# Fitting an antibody to a Deinococcus diadenosine hexaphosphate hydrolase

How does a protein grip a surface that is both greasy and charged? This site on diadenosine hexaphosphate hydrolase from Deinococcus sets valine, cysteine and leucine among the charged residues of a helix, beside loops rich in glutamate. Covering the nonpolar groups is favorable, but stripping water from their charged neighbors costs energy unless new partners replace it.

The target sequence is: MNAVLGAGGLVFSDQNQVLIVQYQDGSWTYPKGHIEEHEEMEVTACREVLEEAGVEATIERKLGVSQYVNHKGIPREIHWFVMRAASTEVQLEDTFRAGGFYEPGEALGLLNFEEDRQLLREAIGLQEA

Our starting binder is an antibody Fv: VH: EVQLVESGGGLVQPGGSLRLSCAASGYTFSSGAMNWVRQAPGKGLEWVGWIRIRSGSPTYAADFKRRFTFSLDTSKSTAYLQMNSLRAEDTAVYYCAKLIVRRKRRKYIKTVWGQGTLVTVSS VL: DIQLTQSPSSLSASVGDRVTITCSASQDISFHVNWYQQKPGKAPKVLIYFASLLPSGVPSRFSGSGSGTDFTLTISSLQPEDFATYYCQQTASAPRTFGQGTKVEIK

Modelled complex:
């Protein structure tokens, strides 16, 4: 079974706060979704950030790829981008119970998945020498 | 149903002032950016700026920064455009517009525009 | 400020024609372009986001393409209700400038 492709973003404000969203079950993550037919993954990332959080963001760079199997047994491959937003005005999709821009240190404490924490560390340059 | 209604346009002399209103309904007026766009008669669209509703932080196009001021009254779900030192070239229809994002089964990104209000600057 | 130049400024076409309008940006704006349709006396309506995305309710005869500095709006088979003025707008940075418009008229 081929992996279902998705894209999402780590969106930073001009004050270098990062956008995270909370599922109804309480877990925190970044906005992401399926790459739709005939859609470039960069467009998907911007579109999903806009649809899920109401934030208009631009891509600064490619960050990396996550691979996992979802709760339905479907392999997923998510392409992640570092993004910038001039407005931190959030309008959350109803699948999320909370969300907004947080200081990176606070976001590291809120994020529930190690993969998501590692994405943030890479995005802000917390690297081992 | 989301609606934006501009009001406050009219005839004003050069050097005068006028305040436009943009009243929002059918949407919780708590976040997002309210855009102001104008269109001189027979001409194209020109972005004036926006105000971020939660923070109250405005951004203006350079030509308007010194003479135009955005503000909000969230208790009335209303954005304002204060125009000062008006010139003949400010004659235009003024629109407010806001991008609304709603979750539905299909893509529900919608930019809602008001009907516009005409400002005429003439002696 | 990012300048957007539309071509042509106006065109005449018949119902059923394929119409192509271009928008050129003065600097790289990736895919951060919206397209709008405006009929006389009415507010603009959005047709395209992100250079190529068609919102719900917009007829499939409209399509957009391009990235970087050159963008295209295409109407595959012009309908009577499509005679209007079309604008591109860049959304990559403030000020969120518009192109000068392209008027599509009946031949």

Every structure and outcome here reflects a computational model's view of the interface, not a laboratory measurement. HC and LC mark the binder's heavy and light chains, and residues without either mark belong to the target. Numbering runs sequentially along each chain, not by an antibody convention.

At the start, LC Phe31, LC Phe50 and LC Leu53 lie along the target helix, while HC Leu99, HC Val101 and HC Ile109 gather around its Leu50. The first and second heavy-chain binding loops meet the target near Glu89, and LC Arg96 pairs with Glu56. Each round is judged against the incumbent, the best design so far.

## Round 1: LC His32Phe/Phe50Leu

Does LC His32Phe/Phe50Leu improve binding? No, it makes predicted binding far worse.

LC Phe32 keeps the histidine's contact with Thr58 and adds Cys46, and HC Lys107 gains a salt bridge to Glu51. However, LC Leu50 reaches only Cys46 and Arg47, whereas the phenylalanine also covers target Leu50. Losing that broad ring is a plausible cause, though we cannot separate the two substitutions. The starting design remains the incumbent.

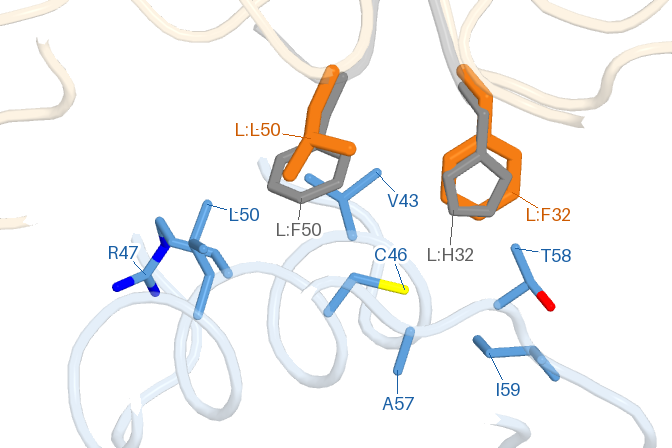
LC His32Phe/Phe50Leu near target Cys46, Arg47, Leu50 and Thr58, with old side chains gray, new ones orange and target residues blue. The close-ups each come from a single predicted structure, whose polar contacts are dashed; only those that persist from model to model count as bonds in the text.

## Round 2: HC Val101Ile

Does the HC Val101Ile variant hold the target as well as before? Yes, it is predicted to hold about as well.

In the third heavy-chain loop, either residue rests against Leu50 and Gly54. Both are branched and nonpolar, and the extra carbon finds no new partner. The substitution is not kept.

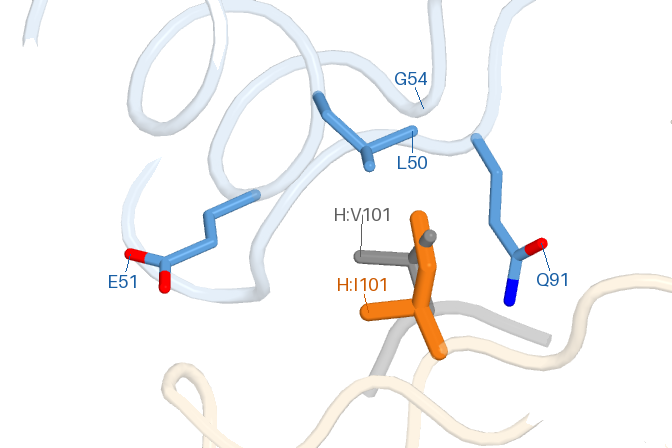
HC Val101Ile beside target Leu50, Glu51, Gly54 and Gln91.

## Round 3: HC Ile53Arg/LC Leu53Tyr

Is the HC Ile53Arg/LC Leu53Tyr version a better binder than the incumbent? No, it is modelled as a far poorer one.

HC position 53 only grazes Glu89 with either side chain. LC Tyr53 keeps the leucine's contact with Arg47 but loses Val43, perhaps because the larger, more polar ring fits the helix badly. Gains elsewhere, including a salt bridge from HC Lys107 to Glu48, do not rescue the pair. Either substitution could be responsible, and both are dropped.

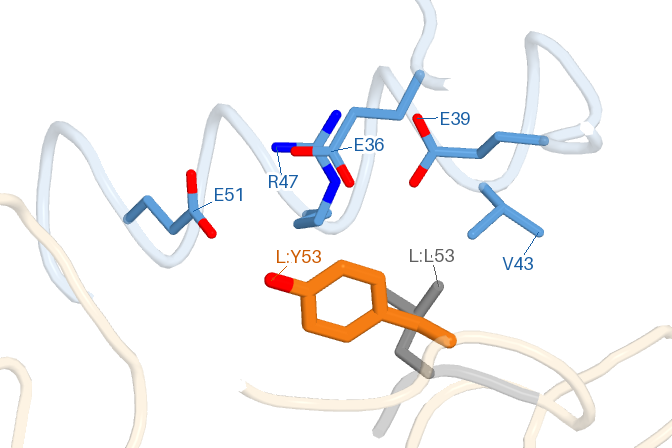
LC Leu53Tyr beside target Glu39, Val43 and Arg47.

## Round 4: HC Arg54Asn/Lys107Arg

Which way does affinity move with HC Arg54Asn/Lys107Arg? In the prediction, it stays about where it is.

HC Asn54 preserves the backbone hydrogen bond to Glu89, which needs no particular side chain, and also leans on that residue. Where HC Lys107 hardly reaches Glu51, the arginine forms salt bridges with Glu36 and Glu51. It also approaches the positive Arg47, so repulsion may offset the attraction. The incumbent stands.

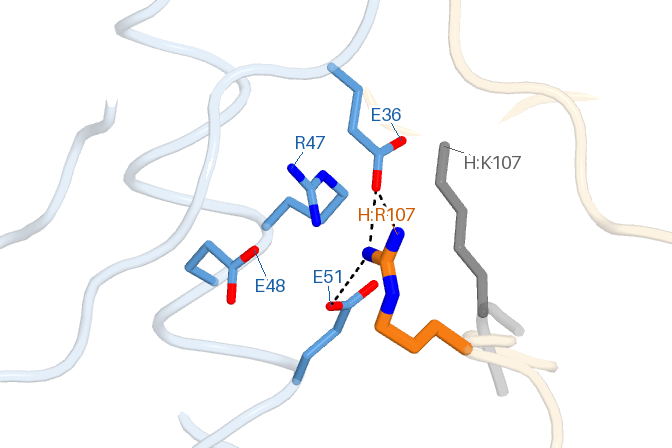
HC Lys107Arg among target Glu36, Arg47, Glu48 and Glu51.

## Round 5: LC Leu53Ile/Arg96His

Where does LC Leu53Ile/Arg96His belong: stronger, weaker or unchanged? It is predicted to be a far weaker binder.

LC Ile53 still touches Val43 and Arg47. LC His96, shorter than arginine and mostly uncharged, gives up the salt bridge to Glu56. That loss is the natural suspect, although HC Arg54 gains a bridge to Glu89 and the altered branching of LC Ile53 may matter too. Neither substitution is kept.

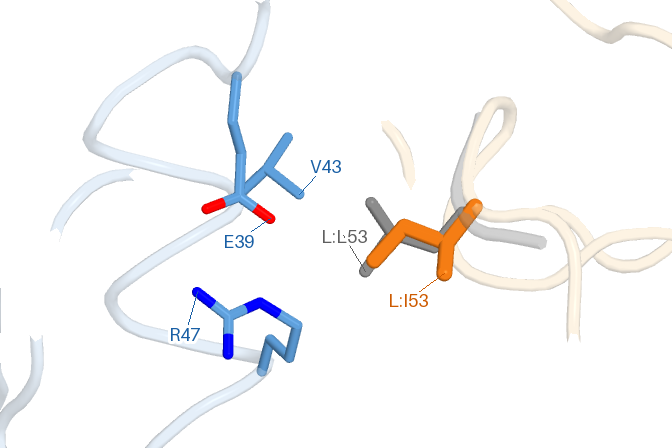
LC Leu53Ile beside target Glu39, Val43 and Arg47.

## Round 6: HC Leu99Phe/LC Phe50Met

Does HC Leu99Phe/LC Phe50Met improve binding? No, computed binding is far worse.

Both original residues touch target Leu50, and LC Phe50 also covers Cys46 and Arg47. The variant cannot be placed reliably on the target, so we have no new contacts to inspect. Adding bulk at one position while trading a flat ring for a flexible chain at the other may spoil the fit. We keep the incumbent.

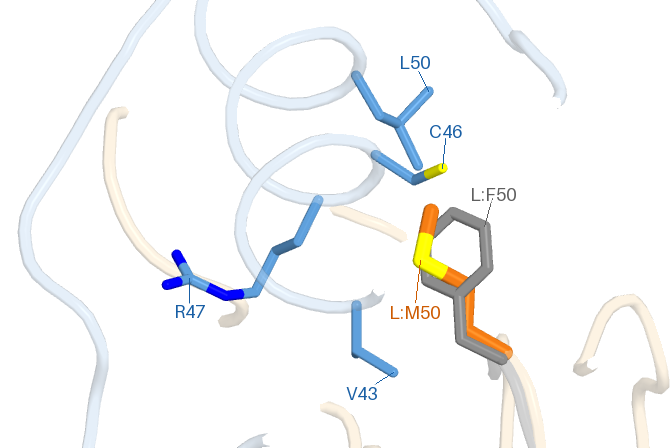
LC Phe50Met with target Val43, Cys46, Arg47 and Leu50.

## Round 7: LC Phe31Gly/Leu53Phe

Does the LC Phe31Gly/Leu53Phe variant hold on as well as before? No, its predicted hold is much weaker.

Glycine removes the ring that lies across Glu42, Val43 and Cys46, while phenylalanine enlarges the side chain facing Val43 and Arg47. No trustworthy arrangement of the complex emerges. Either change could disturb the light chain's seat on the helix, and both are discarded.

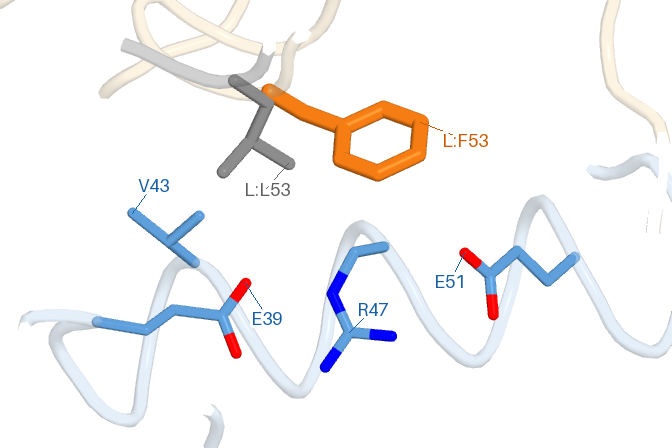
LC Leu53Phe with target Glu39, Val43, Arg47 and Glu51.

## Round 8: LC Leu53Gly

Is the LC Leu53Gly version a better binder than the incumbent? No, it is predicted to be far poorer.

Here a single substitution leaves the model unsure how the proteins meet. Glycine has no side chain to lay against Val43 and Arg47, and it may also loosen the loop. The earlier paired losses with tyrosine, isoleucine and phenylalanine fit a preference for leucine's shape without proving one. LC Leu53 stays.

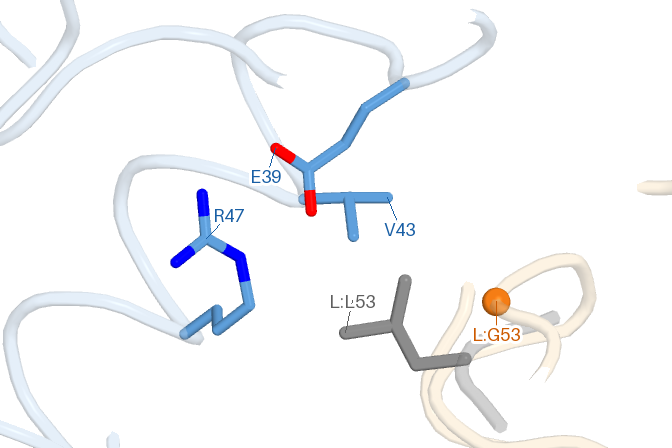
LC Leu53Gly with target Glu39, Val43 and Arg47.

## Round 9: HC Val101Ile/Tyr108Lys

Which way does affinity move with HC Val101Ile/Tyr108Lys? The prediction moves upward.

HC Tyr108 has no lasting contact with the target, whereas the lysine forms a salt bridge with Glu93. HC Ile101 stays on Leu50 and exchanges Gly54 for Glu51. Since the isoleucine alone is neutral in round 2, the gain probably comes from bringing a flexible positive side chain to an acidic loop, though the two may cooperate. Both enter the new incumbent.

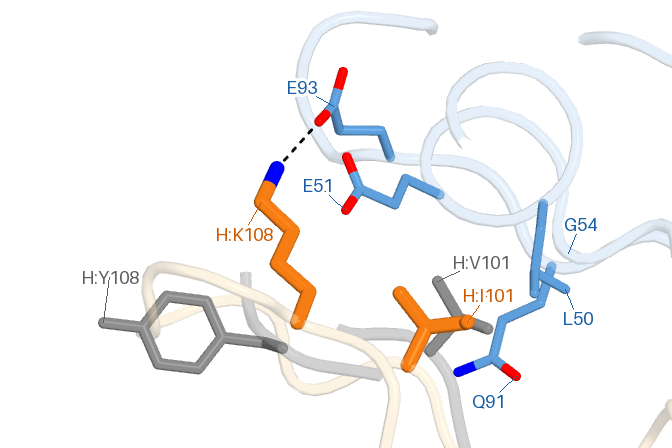
HC Val101Ile/Tyr108Lys near target Leu50, Glu51, Gly54 and Glu93.

## Round 10: LC Phe50Pro

Would you sort LC Phe50Pro as stronger, weaker or unchanged? The model puts it down as far weaker.

Proline removes the aromatic surface over Cys46, Arg47 and Leu50 and constrains the backbone. No dependable binding geometry is found. Leucine, methionine and proline here all accompany large losses, which suggests that the ring matters, though only proline is tested alone. The phenylalanine is retained.

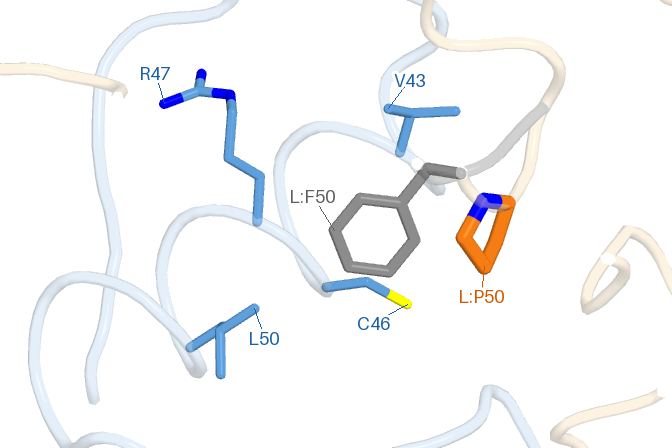
LC Phe50Pro with target Val43, Cys46, Arg47 and Leu50.

## Round 11: HC Leu99Tyr

Does HC Leu99Tyr improve binding? No, it makes predicted binding worse.

The leucine rests on target Leu50, while the tyrosine lies against Glu56 instead. A good nonpolar match is apparently exchanged for a poorer one beside a carboxylate. Together with the phenylalanine in round 6, this hints that a ring fits badly here. The incumbent is unchanged.

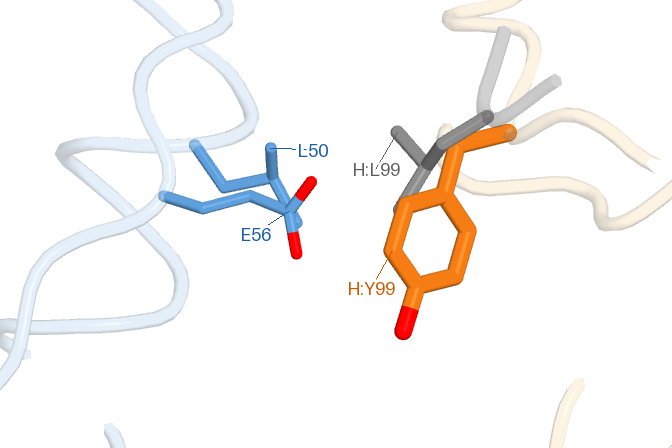
HC Leu99Tyr near target Leu50 and Glu56.

## Round 12: LC Ser30Gln

Does the LC Ser30Gln variant hold the target as well as before? Yes, and it is predicted to hold even better.

The serine, in the first light-chain loop, makes no consistent contact. Glutamine settles against Ile59 on a target strand and hydrogen bonds to its backbone. The added length probably brings a polar group within reach of a partner that serine misses. This substitution is carried forward.

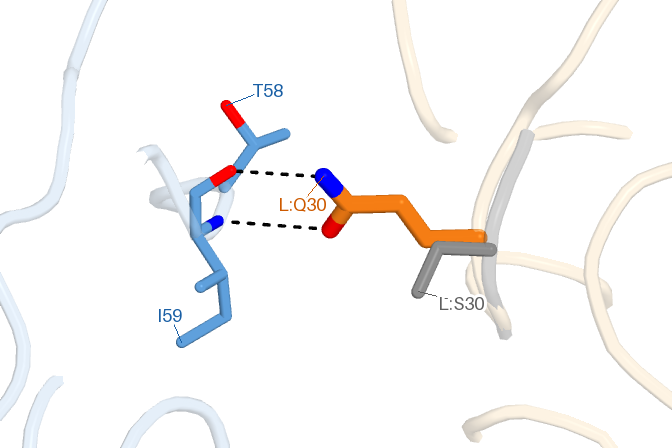
LC Ser30Gln beside target Thr58 and Ile59.

## Round 13: HC Gly32Arg/LC Pro55Gln

Is the HC Gly32Arg/LC Pro55Gln version a better binder than the incumbent? Yes, it is the better binder in the prediction.

In the incumbent, HC Gly32 only brushes Glu89. The arginine forms a salt bridge with Glu56, hydrogen bonds to the backbone of Gly54 and lies against Gln91, while its own backbone bonds to Glu89. Elsewhere, HC Arg52 and HC Arg54 gain bridges to Glu89, and HC Arg103 bonds to the backbone of Leu92. In exchange, HC Arg52 loses its packing against Ser87 and HC Leu99 leaves Leu50.

LC position 55 makes no stable contact before or after. The arginine, well suited to these acidic loops, is therefore the likelier contributor, but no variant isolates it. Both substitutions are kept.

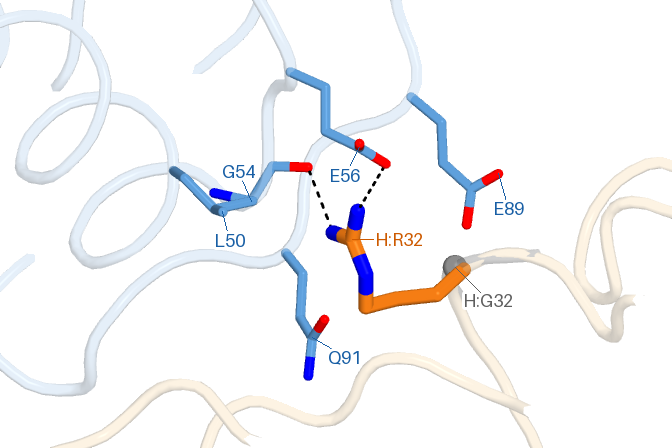
HC Gly32Arg among target Gly54, Glu56, Glu89 and Gln91.

## Round 14: HC Ile101Val/Lys108Tyr

Which way does affinity move with HC Ile101Val/Lys108Tyr? Computed affinity moves downward.

HC Val101 touches Leu50 just as the isoleucine does, but HC Tyr108 loses the lysine's bridge to Glu93 and its contact with Glu51. HC Arg32 also slips off Gln91, while HC Leu99 returns to Leu50. Undoing round 9 thus supports the value of that pair, probably through the lysine. The reversal is rejected.

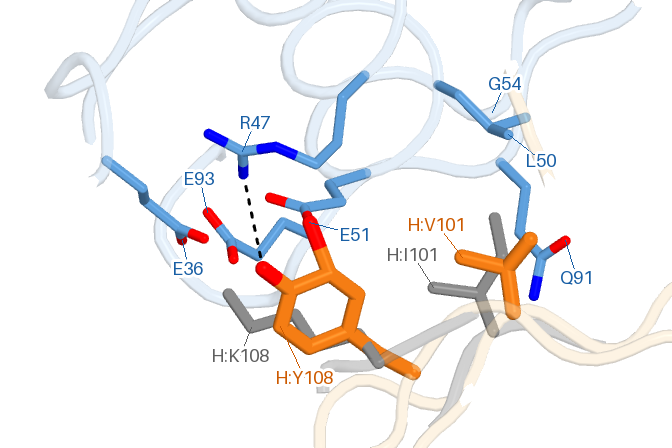
HC Ile101Val/Lys108Tyr near target Leu50, Glu51, Gln91 and Glu93.

## What this target asks of a binder

The best design comes from round 13. It carries HC Gly32Arg/Val101Ile/Tyr108Lys and LC Ser30Gln/Pro55Gln, has a confidently modelled interface, and is predicted to bind far better than the start.

Its sequence is: VH: EVQLVESGGGLVQPGGSLRLSCAASGYTFSSRAMNWVRQAPGKGLEWVGWIRIRSGSPTYAADFKRRFTFSLDTSKSTAYLQMNSLRAEDTAVYYCAKLIIRRKRRKKIKTVWGQGTLVTVSS VL: DIQLTQSPSSLSASVGDRVTITCSASQDIQFHVNWYQQKPGKAPKVLIYFASLLQSGVPSRFSGSGSGTDFTLTISSLQPEDFATYYCQQTASAPRTFGQGTKVEIK

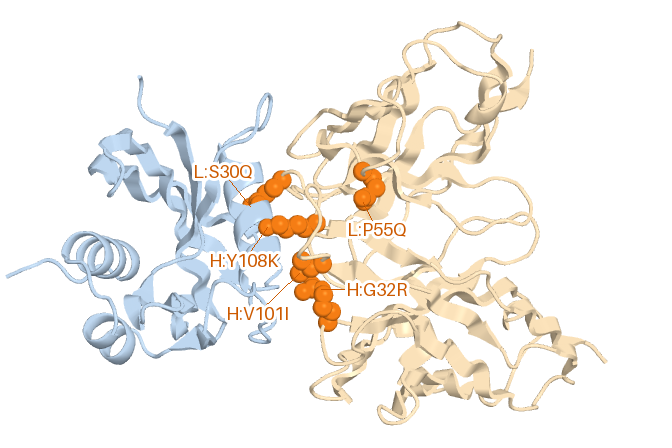
The whole final complex, with the target pale blue, the binder pale orange and side chains that differ from the start as orange spheres.

Along the helix from Val43 to Leu50, the predictions favor well-fitted nonpolar side chains, especially LC Phe50 and LC Leu53, with less direct evidence for LC Phe31. HC position 99 prefers leucine to tyrosine, while HC position 101 accepts valine or isoleucine.

Around that patch, they favor long side chains with specific polar partners: HC Lys108 for Glu93, HC Arg32 and LC Arg96 for Glu56, and LC Gln30 for the backbone of Ile59. HC Arg52 and HC Arg54 complete the charged rim at Glu89.

They argue against glycine or proline in place of the helix-facing side chains, against rings in place of the leucines there, and probably against giving up the LC Arg96 salt bridge. Added positive charge is not enough by itself. It appears to help where it reaches a glutamate while staying clear of Arg47 and leaving the light chain's grip on the helix intact.